Mutations in a 66-residue minibinder against a DUF2147 domain-containing protein

The target is a DUF2147 domain-containing protein from Cupriavidus; the sequence may cover only one domain of it.

Target sequence: MDRIRLLLLLTFTALHPLAWAAELSESDAGTYEWLKEDRTPMGVLYRFSRSGNKWVAFGKLPGKDWKAVSCDPGCEYRNSTAKEIQTYFPPSFREHNELACIQNMAQVFCRFTPVNEPRSRGYIFIVLVTGKPLPVRTRRLN

Starting binder: MTKEEYLEILKEFANLPNDEPPDPEKVKLVKEYIKEGKGRNLFFMVAAYRGVASLEKYFDEEDFEE

Here is the predicted structure of the unmutated complex.
Amino acid sequence: MDRIRLLLLLTFTALHPLAWAAELSESDAGTYEWLKEDRTPMGVLYRFSRSGNKWVAFGKLPGKDWKAVSCDPGCEYRNSTAKEIQTYFPPSFREHNELACIQNMAQVFCRFTPVNEPRSRGYIFIVLVTGKPLPVRTRRLN
Amino acid sequence: MTKEEYLEILKEFANLPNDEPPDPEKVKLVKEYIKEGKGRNLFFMVAAYRGVASLEKYFDEEDFEE
């Protein structure tokens, strides 16, 4: 009995060393703020939640109400491909971080987890609508 | 207007200098597209990227109502 349980645990961990089957999950849902280069608040908030198999997003501009920003046809979020992630991040960043991203036509939202310091997990937005990917500093609020 | 044409207008807005007003005819086209229930996510991204105040004064809340 114990040897079977140990084998199942080893098999389970061997089948699940997919740290990089890393997809954003409900634990990544939350409210995020955009930061300026000097890390002061830009005043933009973004809220992600998981609804079934879809990501739902709300955005808030300074002085305005929350608006649904994921409900446009053709702007649904999907997982970013490995090839797309390679275009967003330099090789050194990709070598030192596990990356999980979702995207639509307008933006990429990524979790990065440093391989040497997993507790230093962070998040980053990348603006796509400008014609080239532009990263935006981000801080999770909840 | 097609989604591709809308994207090109929004890319133009995203790259305007902050003190340059957008083309009024293109603002009108954007407003019409949004009133059709389209393109709000893409517009939000441009407004957010530009630090907002430079574009929002050409739009009001009625432009986003269904």

Nothing here was measured in a lab: the structures are computed, and each effect is a call made from how convincing the modelled interface looks.

The first step is K11Q, in the binder's helix 1, with the starting design as the parent. Predicted affinity stays about the same. The mutation swaps a positive side chain for a neutral polar one, but neither version gives a binding pose that can be trusted, so there are no contacts to explain the result. The starting design remains the parent.

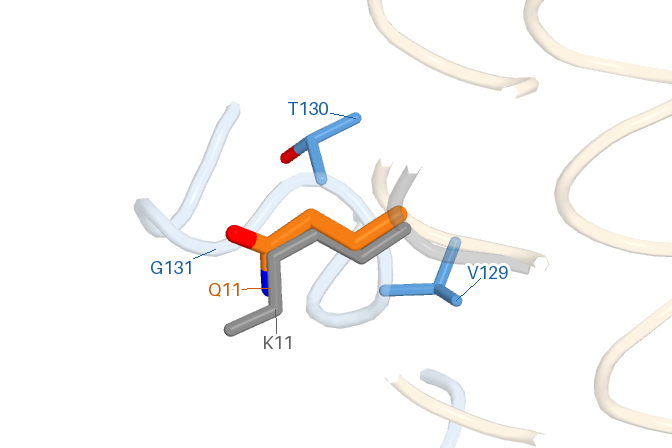
K11Q on the binder, near target residues V129, T130 and G131, with the old side chain in gray, the new one in orange and the target's residues in blue. Only one of the repeated predictions is pictured each time, with dashes for its possible hydrogen bonds; the text counts only contacts that most of the models share.

Next comes G51V, in a binder loop after helix 3. It is also predicted to leave affinity roughly unchanged. Valine adds a small greasy side chain where glycine has none, yet the model still doesn't settle on a reliable placement, so what residue 51 does at the interface can't be read. The parent doesn't change.

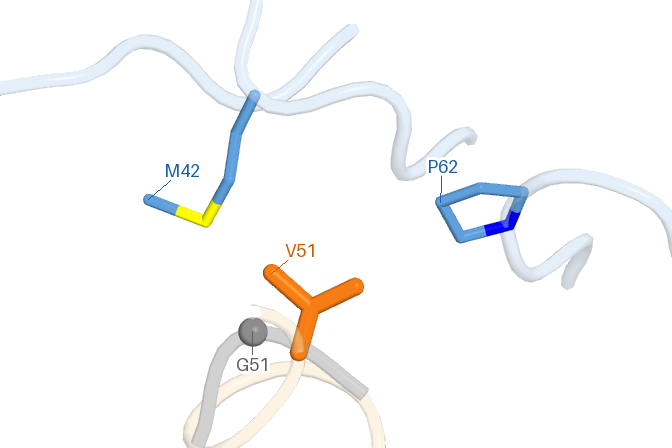
G51V on the binder, with target residues M42 and P62.

The next step combines K3L in helix 1 with L42D + F44Y + A48V in helix 3. Predicted affinity decreases. L42D replaces a greasy side chain with a negative one, while F44Y adds a hydroxyl to an aromatic ring. Any of the four could be responsible, and without a dependable pose before or after, the contacts can't say which. The starting design is still the parent.

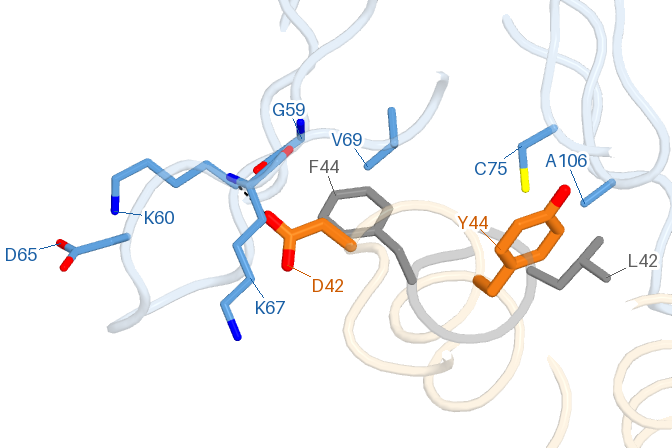
F44Y and L42D on the binder, with target residues G59, K60, D65, K67, V69, C75 and A106.

K11Q returns in the next step, now joined by M45T + A47L in helix 3 and E61D in the C-terminal loop. The combination is expected to enhance affinity, and it becomes the new parent. A trustworthy pose now appears. The binder's Q11 lies against the target's T130 and G131, T45 against A106, and L47 against L61, while D61 forms a salt bridge with K64. Greasy L47 suits greasy L61, and negative D61 suits positive K64, which may help. The gain belongs to the group, though, as K11Q alone showed no effect and the others haven't been tested singly.

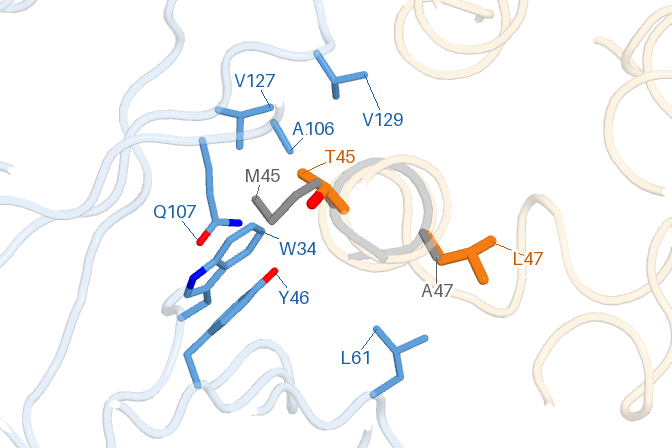
M45T and A47L on the binder, with target residues W34, Y46, L61, A106, Q107, V127 and V129.

A14E, in helix 1, is tried on this new parent. Predicted affinity drops sharply. In the parent, the binder's small A14 sits against the target's T130; with glutamate there, the reliable pose is gone. A likely reason is that a larger, charged side chain doesn't fit where a small, nonpolar one was in contact. The mutation isn't kept.

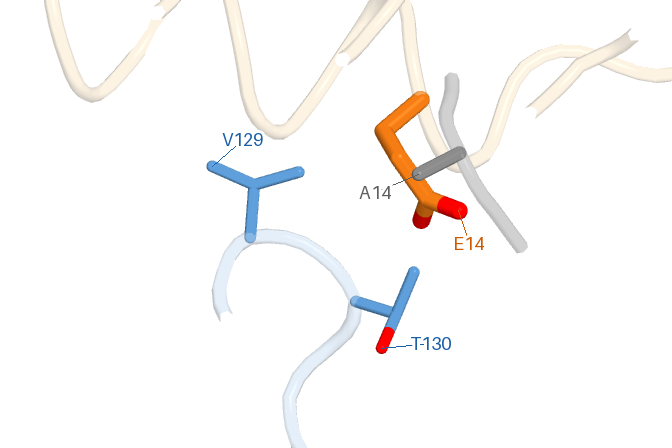
A14E on the binder, with target residues V129 and T130.

The following step is K3H + L7K + N15E in helix 1 with L42Y in helix 3. Together they are expected to reduce affinity. H3 keeps the contact with the target's M105, and Y42 keeps M105 and A106 while adding V129. E15 hydrogen-bonds to the backbone of G131, where N15 had bonded to that of T130. K7, however, loses the contact L7 made with M105, and A14 loses T130. Putting a charged lysine in place of a greasy leucine beside M105 is a plausible cost, but the four mutations aren't separated. The parent stays.

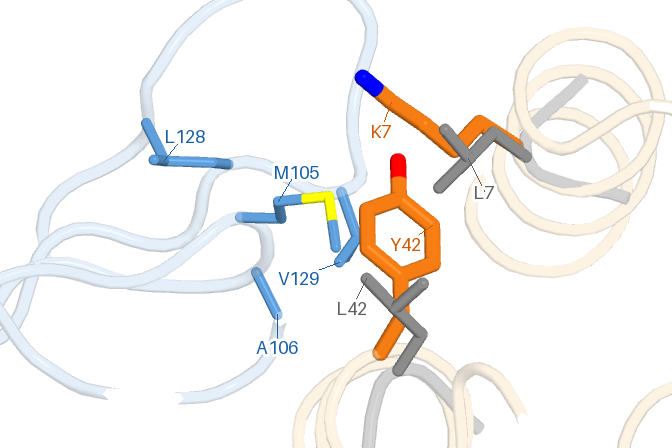
L42Y and L7K on the binder, with target residues M105, A106, L128 and V129.

G51V gets a second test, this time on the parent that has a defined pose. Predicted affinity increases, and the mutation is carried forward. G51 had no steady contact with the target, whereas V51 rests against V44 and P62. The added greasy surface probably helps, since both neighbors are nonpolar. Nearby, the binder's Y49 trades L134 for V136, and V52 trades L61 for M42. The same mutation did nothing visible in the starting design, so its value seems to depend on the rest of the interface being in place.

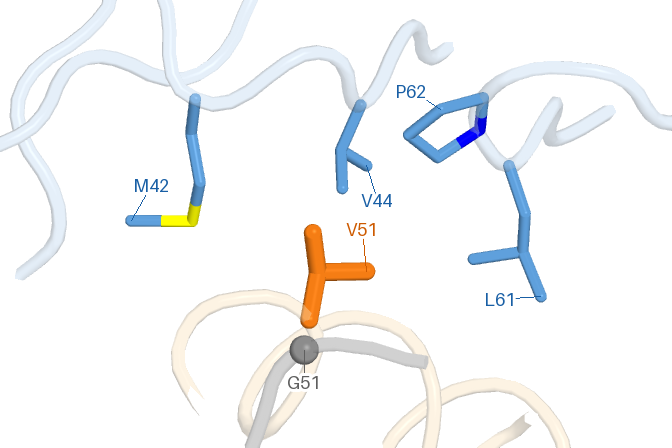
G51V on the binder, with target residues M42, V44, L61 and P62.

N18D, in the loop after helix 1, is next. It is expected to reduce affinity strongly. Residue 18 has no steady contact with the target as either asparagine or aspartate. What changes lies elsewhere: the backbones of the binder's R40 and N41 lose their hydrogen bonds to the target's D72, and V52 loses M42. The mutation adds a negative charge, but the contacts don't show how that leads to these losses. The parent is unchanged.

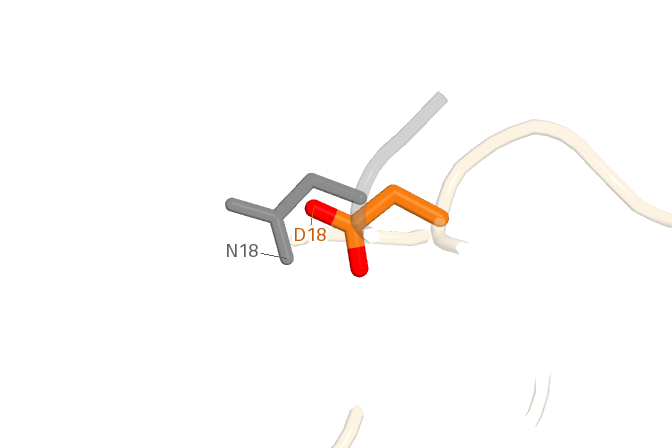
N18D on the binder, with no target residue close enough to be drawn.

The next step, F44M, falls in helix 3. Predicted affinity decreases by a large margin. F44 spans a wide patch of the target: Y46, G59, K60, L61, K67 and V69. M44 keeps only G59, L61 and V69. A flat aromatic ring probably covers this mixed patch better than a narrow, flexible chain. Q11 also loses its contacts with G131, so residue 44 may not account for the whole drop. F44 stays in the parent.

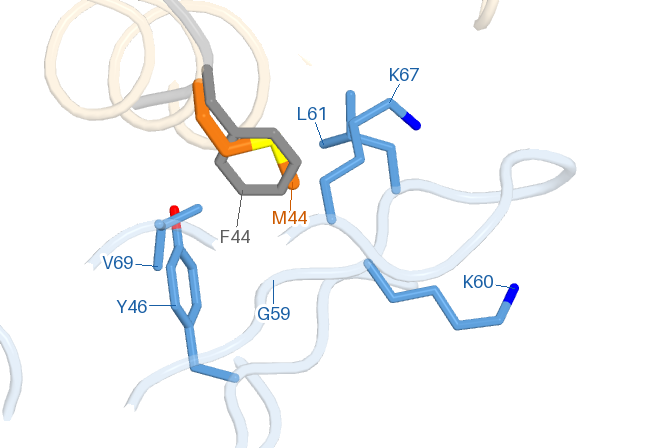
F44M on the binder, with target residues Y46, G59, K60, L61, K67 and V69.

V51A then trims the valine gained earlier. It is predicted to weaken binding greatly. V51 touches the target's V44 and P62; A51 retains only a faint contact with V44 and loses P62. Alanine is probably too short to fill the space between binder and target here. F44 also loses K67, and V52 loses M42. V51 is retained.

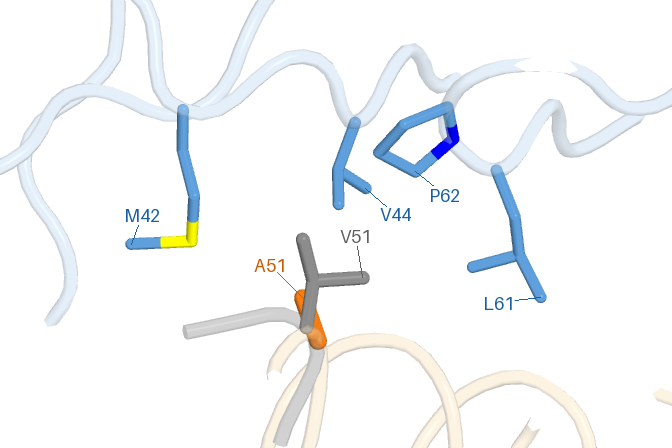
V51A on the binder, with target residues M42, V44, L61 and P62.

At another helix 3 position, the step is L47M. Predicted affinity falls steeply. L47 rests firmly against the target's L61, while M47 makes only a marginal contact with it. Both side chains are greasy, so polarity isn't the issue; methionine's greater flexibility may make it a poorer partner for L61. T45 loses V129 as well. The parent keeps L47.

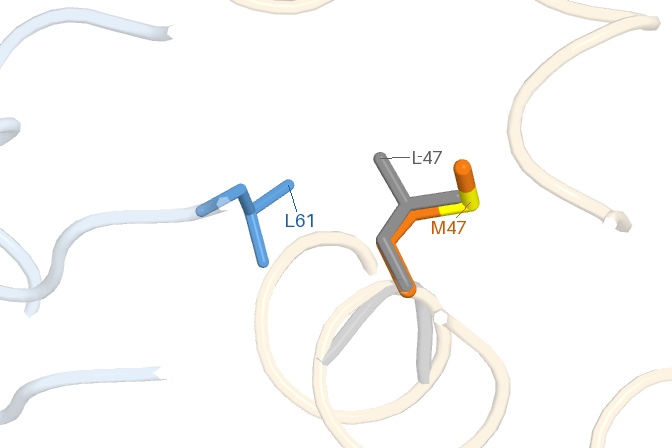
L47M on the binder, with target residue L61.

F43L is also in helix 3, next to F44. It is expected to enhance affinity, and the design carrying it becomes the parent. Residue 43 has no steady contact with the target before or after, so any benefit must be indirect. T45 gains V127, Y49 exchanges V136 for L134, and the backbone of E56 gains a hydrogen bond to K64. Against that, Q11 loses its hydrogen bond to the backbone of G131, and V52 loses M42. This mixed picture doesn't clearly explain the improvement.

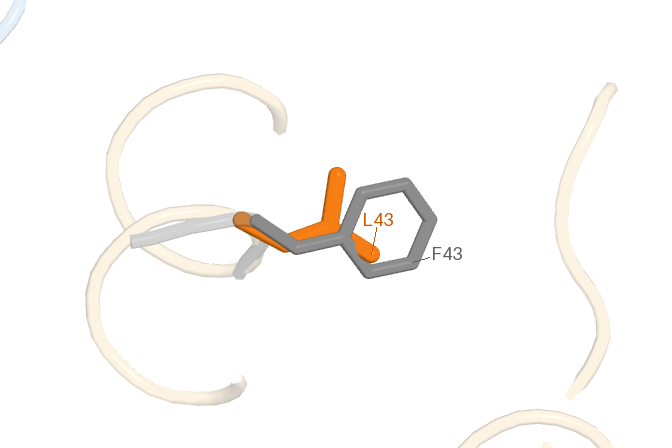
F43L on the binder, with no target residue close enough to be drawn.

I34P, in helix 2, is tried on the updated parent. Predicted affinity drops heavily. Neither I34 nor P34 steadily touches the target, but K3 loses M105, the backbone of E56 loses its hydrogen bond to K64, and D61 loses its contact with K64. Proline tends to disrupt helices because its backbone can't donate a hydrogen bond, so damage to the binder's own fold is the likeliest cause. I34 remains.

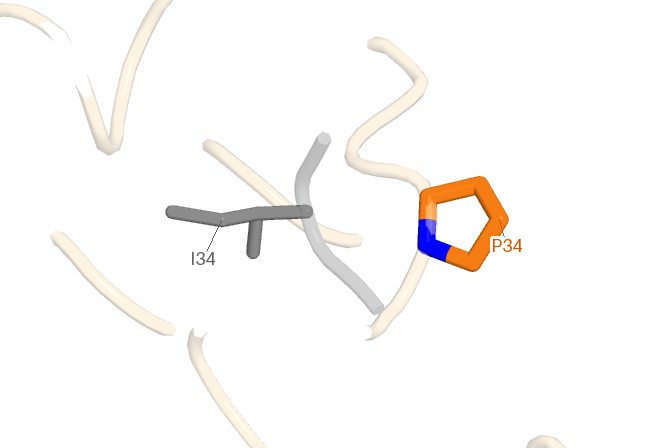
I34P on the binder, with the old binder laid onto the new pose and no target residue close enough to be drawn.

E36Q changes another helix 2 residue. Predicted affinity holds about level. Glutamate's negative charge becomes a neutral amide, and residue 36 has no steady contact with the target either way. That fits a position where this charge matters little to binding. With no improvement, the parent keeps E36.

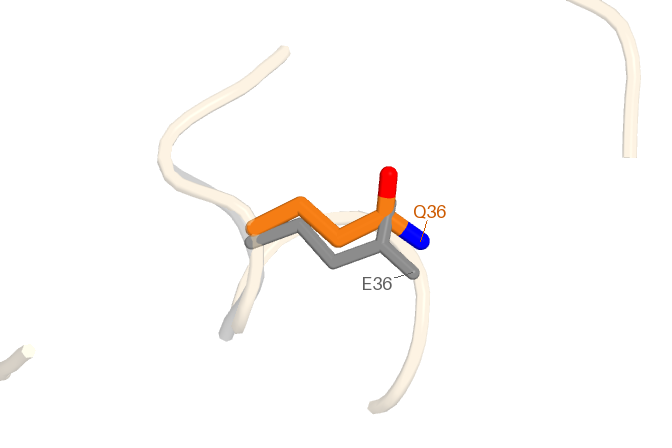
E36Q on the binder, with no target residue close enough to be drawn.

Another grouped step joins A14L in helix 1, L42V + Y49F in helix 3 and F64H in the C-terminal loop. The set is expected to reduce affinity severely, and the dependable pose disappears. In the parent, A14 touches T130, L42 touches M105 and A106, Y49 touches V127, T130 and L134, and F64 touches K67. Changing four contact residues together may be too much, but the blame can't be divided among them. The parent stands.

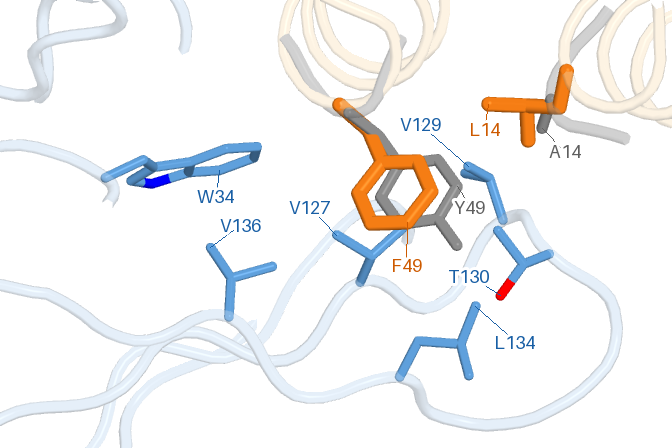
Y49F and A14L on the binder, with target residues W34, V127, V129, T130, L134 and V136.

A14S in helix 1, G39R in the loop before helix 3, A48W in helix 3 and E56I in the loop after it are tested together. Predicted affinity again decreases greatly, with no reliable pose left. The parent's A48 fits against the target's W34 and V44, and E56 contacts K64 through both its side chain and a backbone hydrogen bond. Bulky tryptophan may crowd the first site, and isoleucine gives up the negative charge near K64, but neither effect is isolated. None of the four is kept.

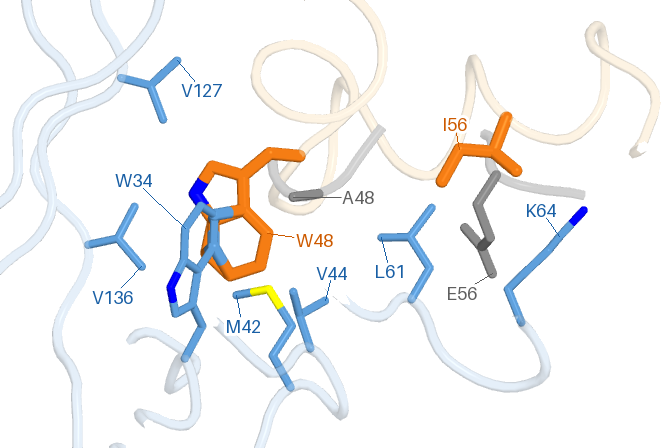
A48W and E56I on the binder, with target residues W34, M42, V44, L61, K64, V127 and V136.

The last step is E56R, a charge reversal in that same loop. Predicted affinity decreases substantially. E56 sits against the target's K64, and its backbone hydrogen-bonds there too. R56 loses that bond and makes only weak contacts with L61, P62 and K64. Like charges repel, so arginine is probably a poor neighbor for K64. F59 also loses its backbone hydrogen bond to K64. E56 stays.

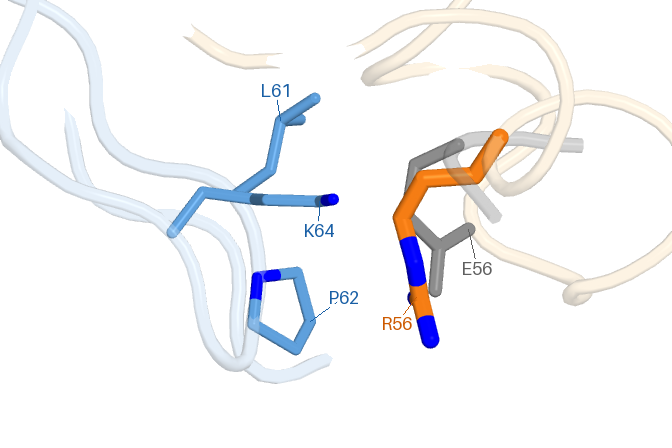
E56R on the binder, with target residues L61, P62 and K64.

The overall best is therefore the parent that took on F43L. It carries K11Q + F43L + M45T + A47L + G51V + E61D, and its predicted affinity is far better than that of the starting design.

Final binder: MTKEEYLEILQEFANLPNDEPPDPEKVKLVKEYIKEGKGRNLLFTVLAYRVVASLEKYFDDEDFEE

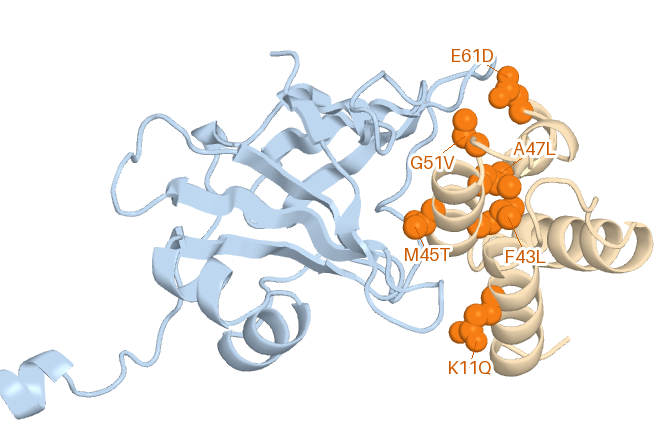
The whole final complex, with the target in pale blue, the binder in pale orange and the side chains that differ from the start as orange spheres.

What the predictions favor for this target is a mostly greasy helix 3 backed by a negatively charged loop. The clearest evidence is for F44, L47 and V51. Position 44 wants a broad aromatic ring over Y46, G59, K60, L61, K67 and V69; position 47 wants leucine against L61; and position 51 wants valine against V44 and P62, as both glycine and alanine do worse once the pose is defined. Position 56 favors glutamate beside K64, and arginine should be avoided. D61 fits the same pattern, with a salt bridge to K67 in the final model, but its own share of the gain is untested. At 14, small alanine beside T130 is the safe choice: glutamate fails alone, while leucine and serine appear only in failed groups. L42, A48 and Y49 also contact greasy parts of the target, though their replacements were never tested singly. Away from the contacts, avoid proline at 34 and aspartate at 18. F43L shows that a residue with no steady contact can still matter, even when the reason stays unclear.